Engineer: The target is PilT, the twitching motility protein, from Oscillospiraceae, possibly just one domain of it. The site takes in a helix face, nearby strands and a stretch near the C-terminus. The binder is a nanobody, and both chains are numbered sequentially.

The target sequence is MLQLIAGSKGTGKTKKIVGQAKAAVSQTDGKVAFIEKGAELTYDLPHDVRLFNTDDYDIGGAEAFYGFLAGIAASDYDVKHIFVDSVVKIVGDNTALVTEFVEKVDRLARKQEIEIVMTLSRDASEFSENINRFIVTNLA

The starting nanobody is QVQLVESGGGLVQPRGSLRLSCAASGFTSSIFLMSWYRQAPGKEREMVSTIFISFGGTNYSDSVKGRFTISRDNAKNTVYLHMNSLKPEDTAVYYCNADYKYGSPWGQGTQVTVSS

Computed backbone of the complex, before any changes:
Amino acid sequence: MLQLIAGSKGTGKTKKIVGQAKAAVSQTDGKVAFIEKGAELTYDLPHDVRLFNTDDYDIGGAEAFYGFLAGIAASDYDVKHIFVDSVVKIVGDNTALVTEFVEKVDRLARKQEIEIVMTLSRDASEFSENINRFIVTNLA
Amino acid sequence: QVQLVESGGGLVQPRGSLRLSCAASGFTSSIFLMSWYRQAPGKEREMVSTIFISFGGTNYSDSVKGRFTISRDNAKNTVYLHMNSLKPEDTAVYYCNADYKYGSPWGQGTQVTVSS
């Protein structure tokens, strides 16, 4: 299933999602993927986490990034956790597109039995109910 | 109202053990994760351990790995910190923190003092 961590810049979202990826690696017998835009986290994650930088593949926009996630799930049945830091950096901040994207990702996660967690660099009050229903915490 | 209540702190000799408890009540949505933090005099509050409720995953700071164990009792809505091999540098106020949909409240803290 899909879970969202919301919060404004500087509220510790990246630290939280990195911590969750580390905990997942130690608890799962499956594989853990972590996706970011840029190479900010190369040294912050254990080698057991497969780190993807979307810039390495020229991925941007909701449609391209959805295909990337589906490709990870399709290519390796052992992937049980996918983490995405700062998803708005990858897909853009158009509310309608983000909403459609989040709904598609939740369906993918449920069908493939993958836990997907993403961070949103906005306070939860800035999102409609269609996105807020996926928010599990709003950091301040 | 949301409440986190820590207990189990005290004075202990080096290489001794303590168990801290944090009881959660009044939460209006599922708790995403619960954490122990500590703050020694003149220092910033630092993470000690975290437990993620959805899958039971745990994290530990490097300074406590192998000595501390976080666990939970879902029936009592309580998390524990089992502290073994205690050192004077573990002396601090220990705070419970929970992340849930509407915020990240803190407990009042419980003092742990390890005699030198």

How do they meet?

Analyst: All structures and outcomes here are model predictions, so experiments could show otherwise. In CDR1, Phe32 rests against the target's Ile5, Gln20, Val136 and Thr137. In CDR2, Phe52, Phe55 and Asn59 cover the target helix from Gly19 to Gln27. In CDR3, Asp99 forms a salt bridge with the target's Lys16, while Tyr100 and Lys101 hydrogen-bond to the C-terminal stretch. Each mutant is compared with its parent, the best design up to that point.

Engineer: Is complex formation favoured or disfavoured by G56A+G57L?

Analyst: Favoured, in the prediction. Both CDR2 glycines hardly reach the target. Ala56 still only grazes Gln27, but Leu57 lies against the target's Ala23, Ala24 and Gln27. The binder's Phe55 gains contact with Gln3 and Glu115, and Ser54 gains a hydrogen bond to Gln3, while Phe52 and Phe55 leave Ala23 and Phe32 leaves Gln20. Leucine plausibly suits the small nonpolar patch the helix alanines offer, though the two mutations share the credit. This mutant becomes the parent.

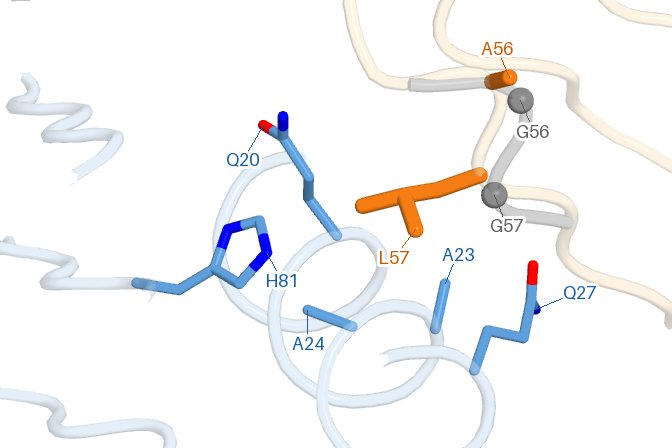
G56A+G57L beside the target's Ala23, Ala24 and Gln27, with old side chains in gray, new ones in orange and target residues in blue. Throughout, dashed lines are the polar contacts of just the one model drawn; only those that persist from model to model count as bonds in the text.

Engineer: How does S54A+L57N affect recognition of the target?

Analyst: Predicted recognition suffers badly, and no reliable binding arrangement emerges. Alanine lacks the hydroxyl that Ser54 can offer the target's Gln3, and asparagine puts a polar amide where leucine covers the helix alanines. Either could be responsible.

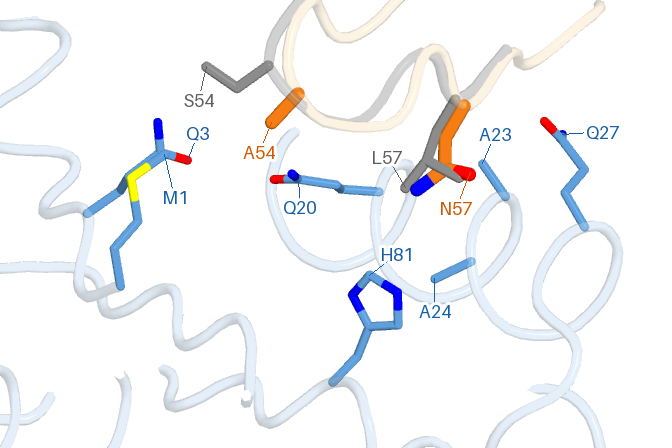
S54A+L57N laid onto the parent's pose, near the target's Gln3, Ala23, Ala24 and Gln27.

Engineer: Is L57I predicted to strengthen or weaken binding?

Analyst: To weaken it greatly, with the nanobody's placement becoming uncertain. Isoleucine is as hydrophobic as leucine but branches closer to the backbone. I infer that the fit against the target's Ala23, Ala24 and Gln27 depends on shape as well as greasiness.

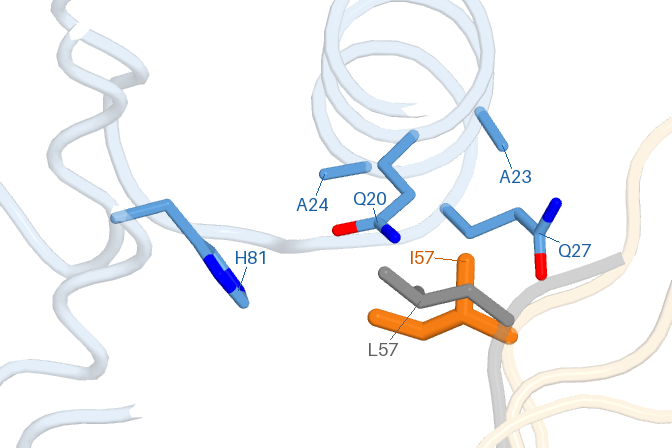
L57I with the target's Ala23, Ala24 and Gln27.

Engineer: So if I introduce K101R, does binding go down?

Analyst: Yes, predicted binding drops steeply. In the parent, Lys101 of CDR3 hydrogen-bonds to the backbone of the target's Asn132, and its own backbone pairs with Val136 and Asn138. Arginine keeps all of that, along with the positive charge. The one loss is elsewhere, between the binder's Leu57 and the target's Ala23, so the contacts don't explain a drop this large.

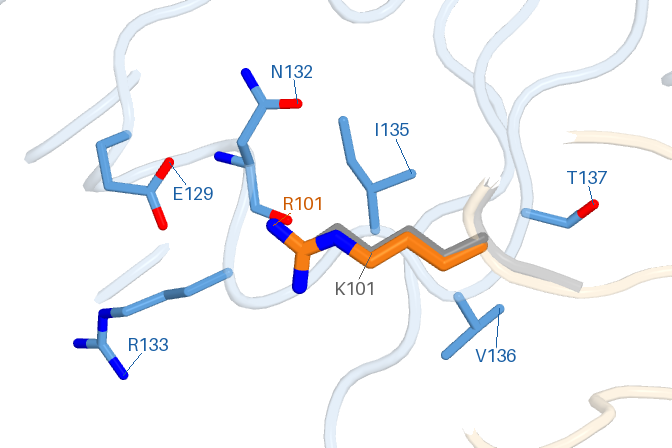
K101R among the target's Asn132, Arg133, Ile135 and Val136.

Engineer: Tell me plainly whether F55W+K101P helps or harms binding.

Analyst: It harms predicted binding severely, leaving no dependable model of the complex. Phe55 sits against the target's Gln3, Gln20, Glu115 and Val117, where tryptophan would need more room. Proline at 101 has neither lysine's amino group nor a backbone NH, so it could disrupt the pairing with the target's C-terminal loop. The two effects can't be separated.

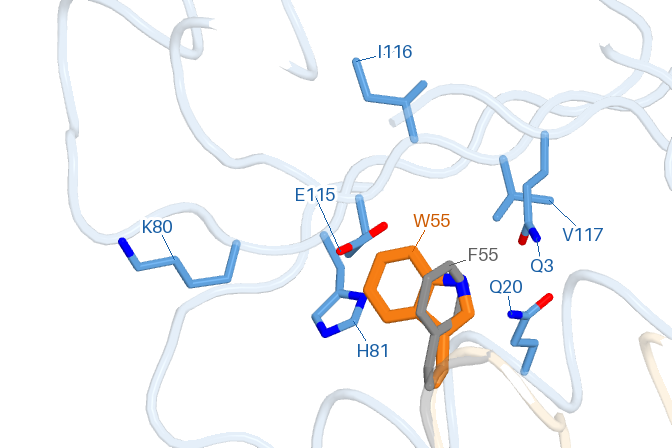
F55W laid onto the parent's pose, near the target's Gln3, Gln20, Glu115 and Val117.

Engineer: What's the likely effect of G103R?

Analyst: Likely a large loss in binding, and the model can't settle on a docking position. Gly103 in CDR3 just skims the target's Thr137 and Asn138. A long side chain may not fit there, or the loop may need a backbone shape that comes most easily to glycine.

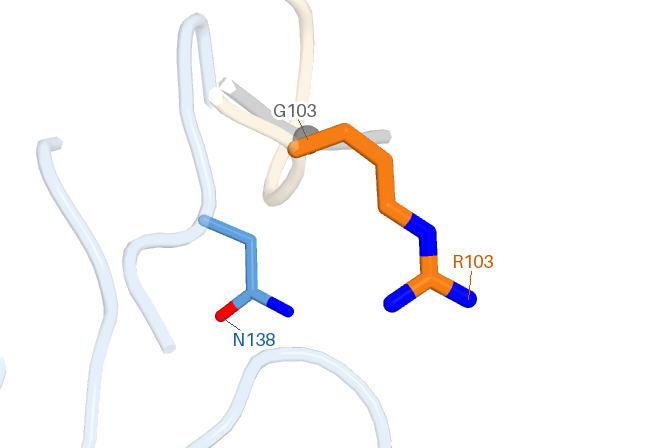
G103R laid onto the parent's pose, beside the target's Asn138.

Engineer: Does L57E favour or disfavour the complex?

Analyst: The prediction strongly disfavours it and gives no trustworthy arrangement. Glutamate would bring a charge onto the target's Ala23 and Ala24, whose methyl groups can't compensate for the water it would shed. That fits a spot that prefers leucine's nonpolar surface and particular shape.

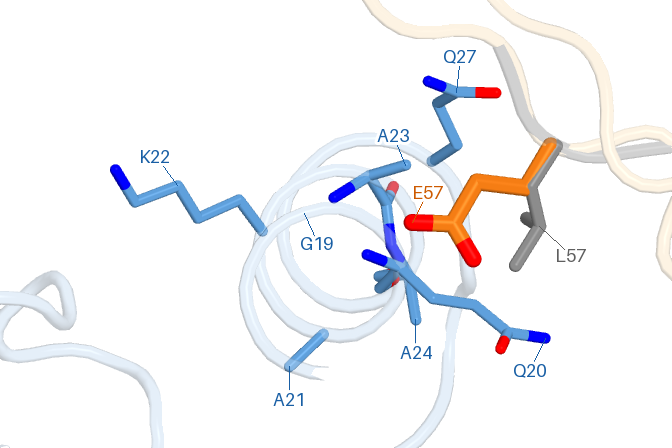
L57E laid onto the parent's pose, along the target helix at Ala23, Ala24 and Gln27.

Engineer: Could you help me understand what F55W+Y100E does to recognition?

Analyst: Modelled recognition suffers greatly, with no convincing complex to inspect. Tyr100 in CDR3 bonds to the target's Thr137 through its backbone. Glutamate could in principle do that too, but it trades a ring for a negative charge next to the binder's own Asp99. Tryptophan may again crowd position 55, although both mutants carrying it have a second mutation, so its own effect is unknown.

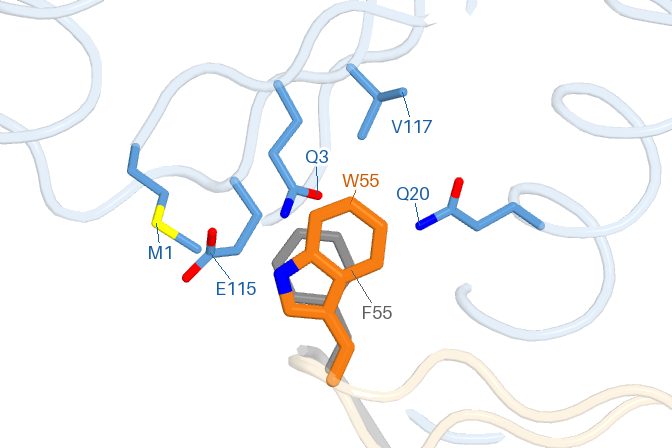
F55W laid onto the parent's pose, with the target's Gln3, Gln20, Glu115 and Val117.

Engineer: Should N59S+D99I strengthen or weaken binding?

Analyst: It is predicted to weaken it sharply, and the binding position becomes unclear. Asn59 only brushes the target's Gly19 in this parent, whereas Asp99 lies against Lys16 and Thr137 and forms the salt bridge with Lys16. Isoleucine can't pair with that charge, which makes it the likelier culprit, though neither mutation appears alone.

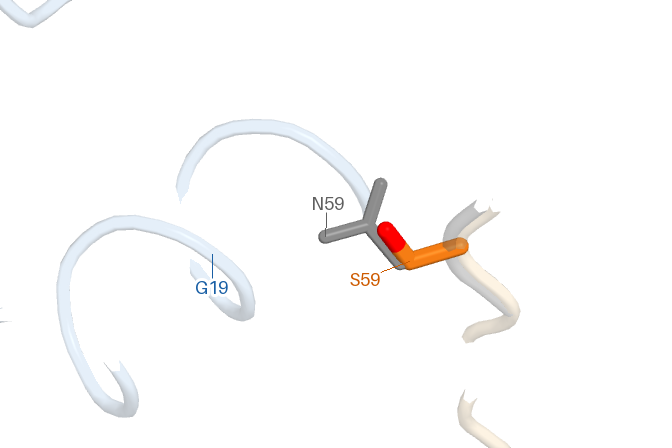
N59S laid onto the parent's pose, next to the target's Gly19.

Engineer: If I make F55I, does binding go down?

Analyst: No, predicted binding holds about steady. Where phenylalanine reaches the target's Gln3, Gln20, Glu115 and Val117, isoleucine keeps only Glu115. The aromatic ring and its wider reach appear dispensable. With no clear gain, the parent keeps Phe55.

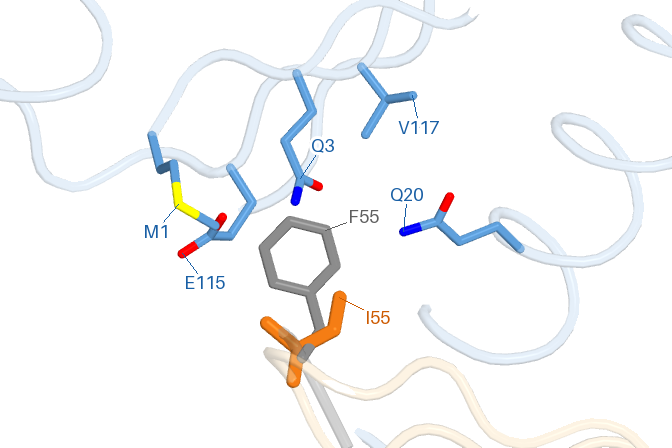
F55I near the target's Gln3, Gln20, Glu115 and Val117.

Engineer: Plainly, does G103D help or harm?

Analyst: It does heavy harm to predicted binding, and the nanobody finds no well-defined seat. Aspartate, like arginine, replaces a glycine that scarcely meets the target's Thr137 and Asn138. Since opposite charges fare alike, limited space or backbone geometry seems a better explanation than the sign of the charge.

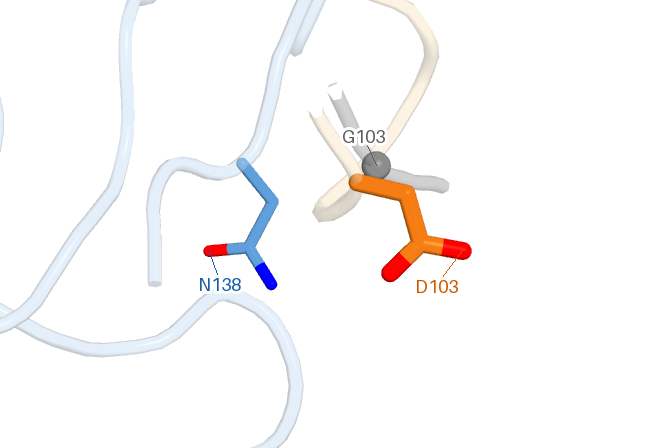
G103D laid onto the parent's pose, beside the target's Asn138.

Engineer: What effect would you expect from L33A?

Analyst: Likely a gain in binding. Leu33 in CDR1 makes only glancing contact with the target's Lys16, and alanine makes no lasting contact at all. The gains come elsewhere: the binder's Phe52 now leans on Lys16, and Lys101 adds a hydrogen bond to the backbone of the target's Ile135. Trimming the leucine may let the neighbouring loops settle closer. L33A joins G56A+G57L in the parent.

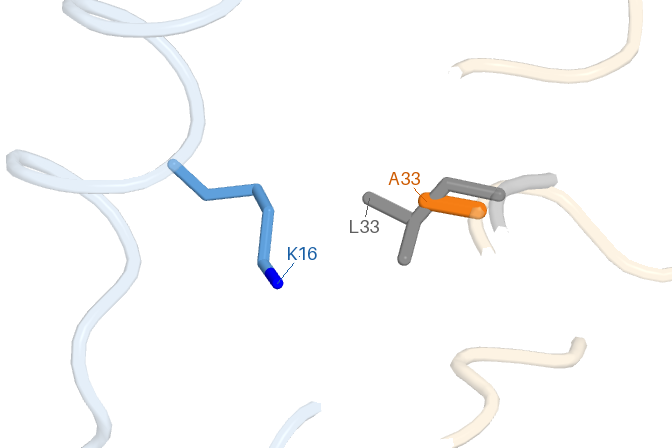
L33A beside the target's Lys16.

Engineer: Is complex formation favoured or disfavoured by A56E?

Analyst: Neither; predicted formation is essentially unaffected. Alanine and glutamate both just graze the target's Gln27. This CDR2 side chain probably faces solvent, where a charge costs little and gains little. The parent keeps Ala56.

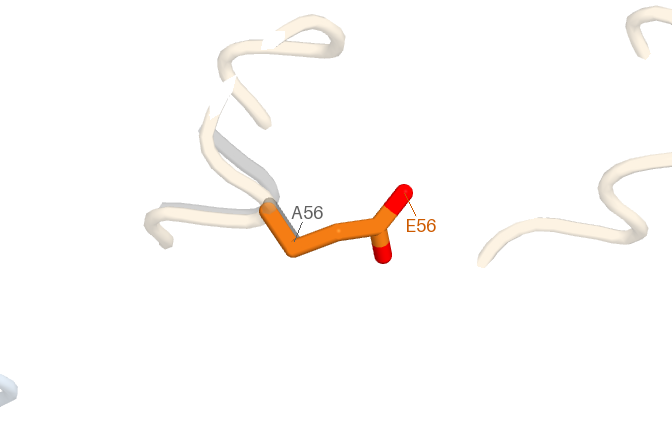
A56E, with no target residue close enough to be drawn.

Engineer: And how well does S104F recognise the target?

Analyst: Far worse than the parent in the prediction, which no longer places it with any certainty. Ser104 in CDR3 sits at the fringe of the target's Thr137 and Leu139. A nearby leucine might seem to invite a hydrophobic partner, but the ring may be too bulky or may distort the loop.

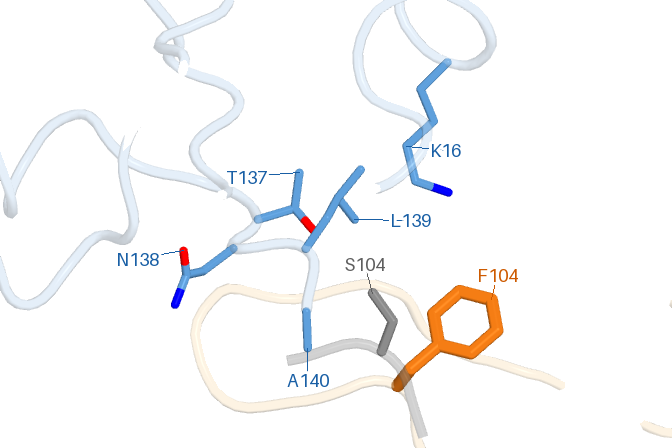
S104F near the target's Lys16, Thr137, Asn138 and Leu139.

Engineer: Is the F55M mutant predicted to strengthen or weaken binding?

Analyst: To strengthen it. Methionine keeps the contact with the target's Glu115 and picks up His81, giving up Gln3, Gln20 and Val117. The binder's Ser54 also loses its hydrogen bond to Gln3. A flexible, unbranched chain may fit against the strand residues His81 and Glu115 better than a rigid ring or branched isoleucine, so placement seems to matter more than breadth of contact. F55M is carried into the parent.

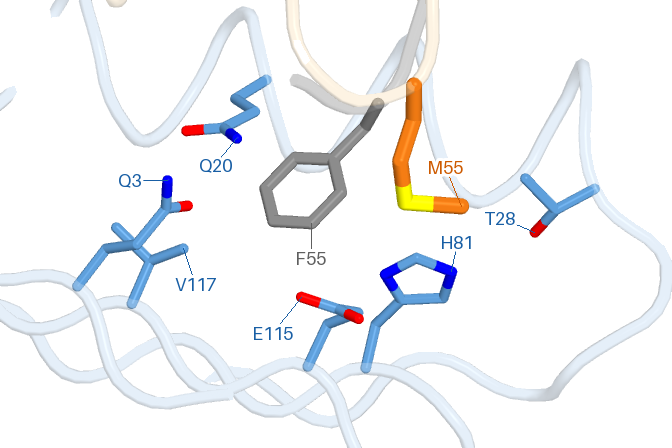
F55M with the target's Gln3, Gln20, His81 and Glu115.

Engineer: So if I introduce K101M, does binding go down?

Analyst: Yes, computed binding falls a long way. Methionine rests against the target's Ile135 and keeps the backbone pairing with Val136, but the pairing with Asn138 goes. So do the hydrogen bonds to the backbones of Asn132 and Ile135, which a side chain without an amino group can't supply. Since arginine also fares poorly despite keeping its bonds, the site seems to want lysine's particular size and charged tip together.

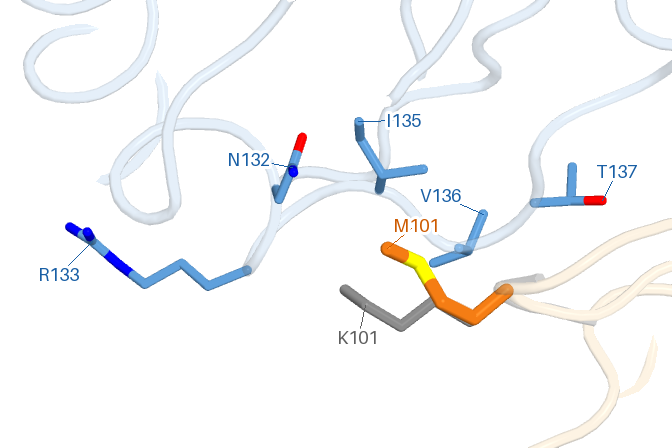
K101M among the target's Asn132, Ile135 and Val136.

Engineer: Tell me whether L57H+Y102K helps or harms.

Analyst: It harms predicted binding badly, and no credible arrangement remains. Histidine puts a polar ring where Leu57 covers the target's Ala23 and Ala24. Lysine adds a charge in CDR3, where Tyr102 only lightly meets the target's Asn138. The other results at 57 cast suspicion on histidine, but lysine may contribute.

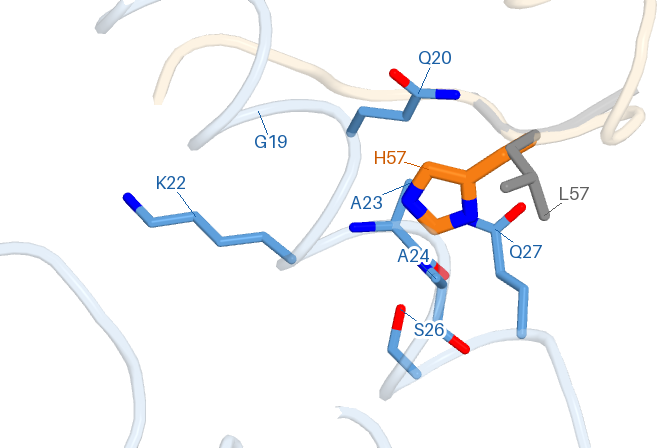
L57H laid onto the parent's pose, near the target's Ala23, Ala24 and Gln27.

Engineer: What's the likely effect of N59Q?

Analyst: Likely no real change. Asn59 in CDR2 now rests on the target's Gly19, and glutamine does the same. The longer amide finds no new partner, so the parent keeps asparagine.

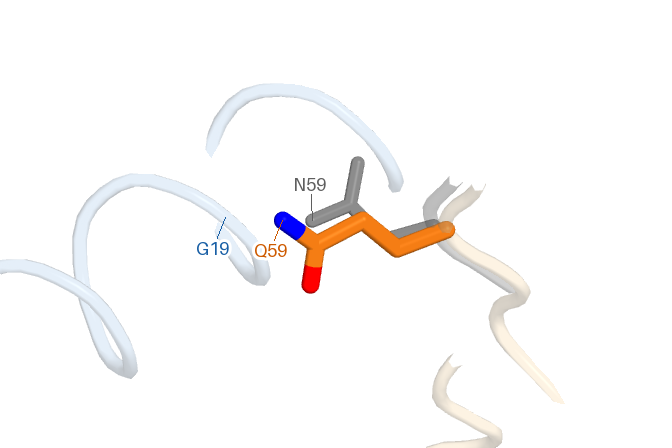
N59Q next to the target's Gly19.

Engineer: Which design comes out best overall?

Analyst: The one carrying L33A+F55M+G56A+G57L. It is predicted to bind far better than the starting nanobody, and its interface is modelled with confidence.

Its sequence is QVQLVESGGGLVQPRGSLRLSCAASGFTSSIFAMSWYRQAPGKEREMVSTIFISMALTNYSDSVKGRFTISRDNAKNTVYLHMNSLKPEDTAVYYCNADYKYGSPWGQGTQVTVSS

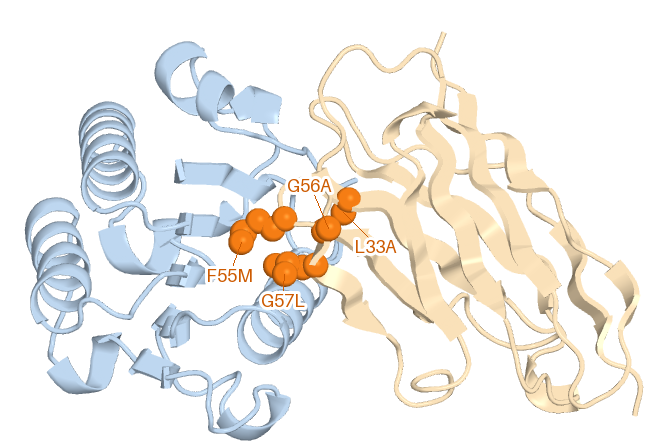
The whole final complex, with the target in pale blue, the binder in pale orange and the side chains that differ from the start as orange spheres.

Engineer: What does this target want from a binder?

Analyst: Along the target helix, the predictions favour leucine at binder position 57 over Ala23 and Ala24, with Thr58 hydrogen-bonding to Gln27 and Phe52 against Lys16, Gly19 and Gln20. They favour flexible methionine at 55 against the target's His81 and Glu115, and a small residue at 33. Phe32 spans the target's Ile5, Gln20, Val136 and Thr137, though no mutant probes it.

In CDR3, they favour keeping Asp99 paired with the target's Lys16, the backbone bond from Tyr100 to Thr137, and lysine at 101 bonding to the target backbone between Asn132 and Asn138. Binder position 56 tolerates glutamate, and 59 takes either amide.

The predictions argue against charged or polar residues at 57, replacing Gly103 with a charged residue, and a bulky ring at 104. Even conservative swaps, isoleucine at 57 or arginine at 101, carry a large predicted cost.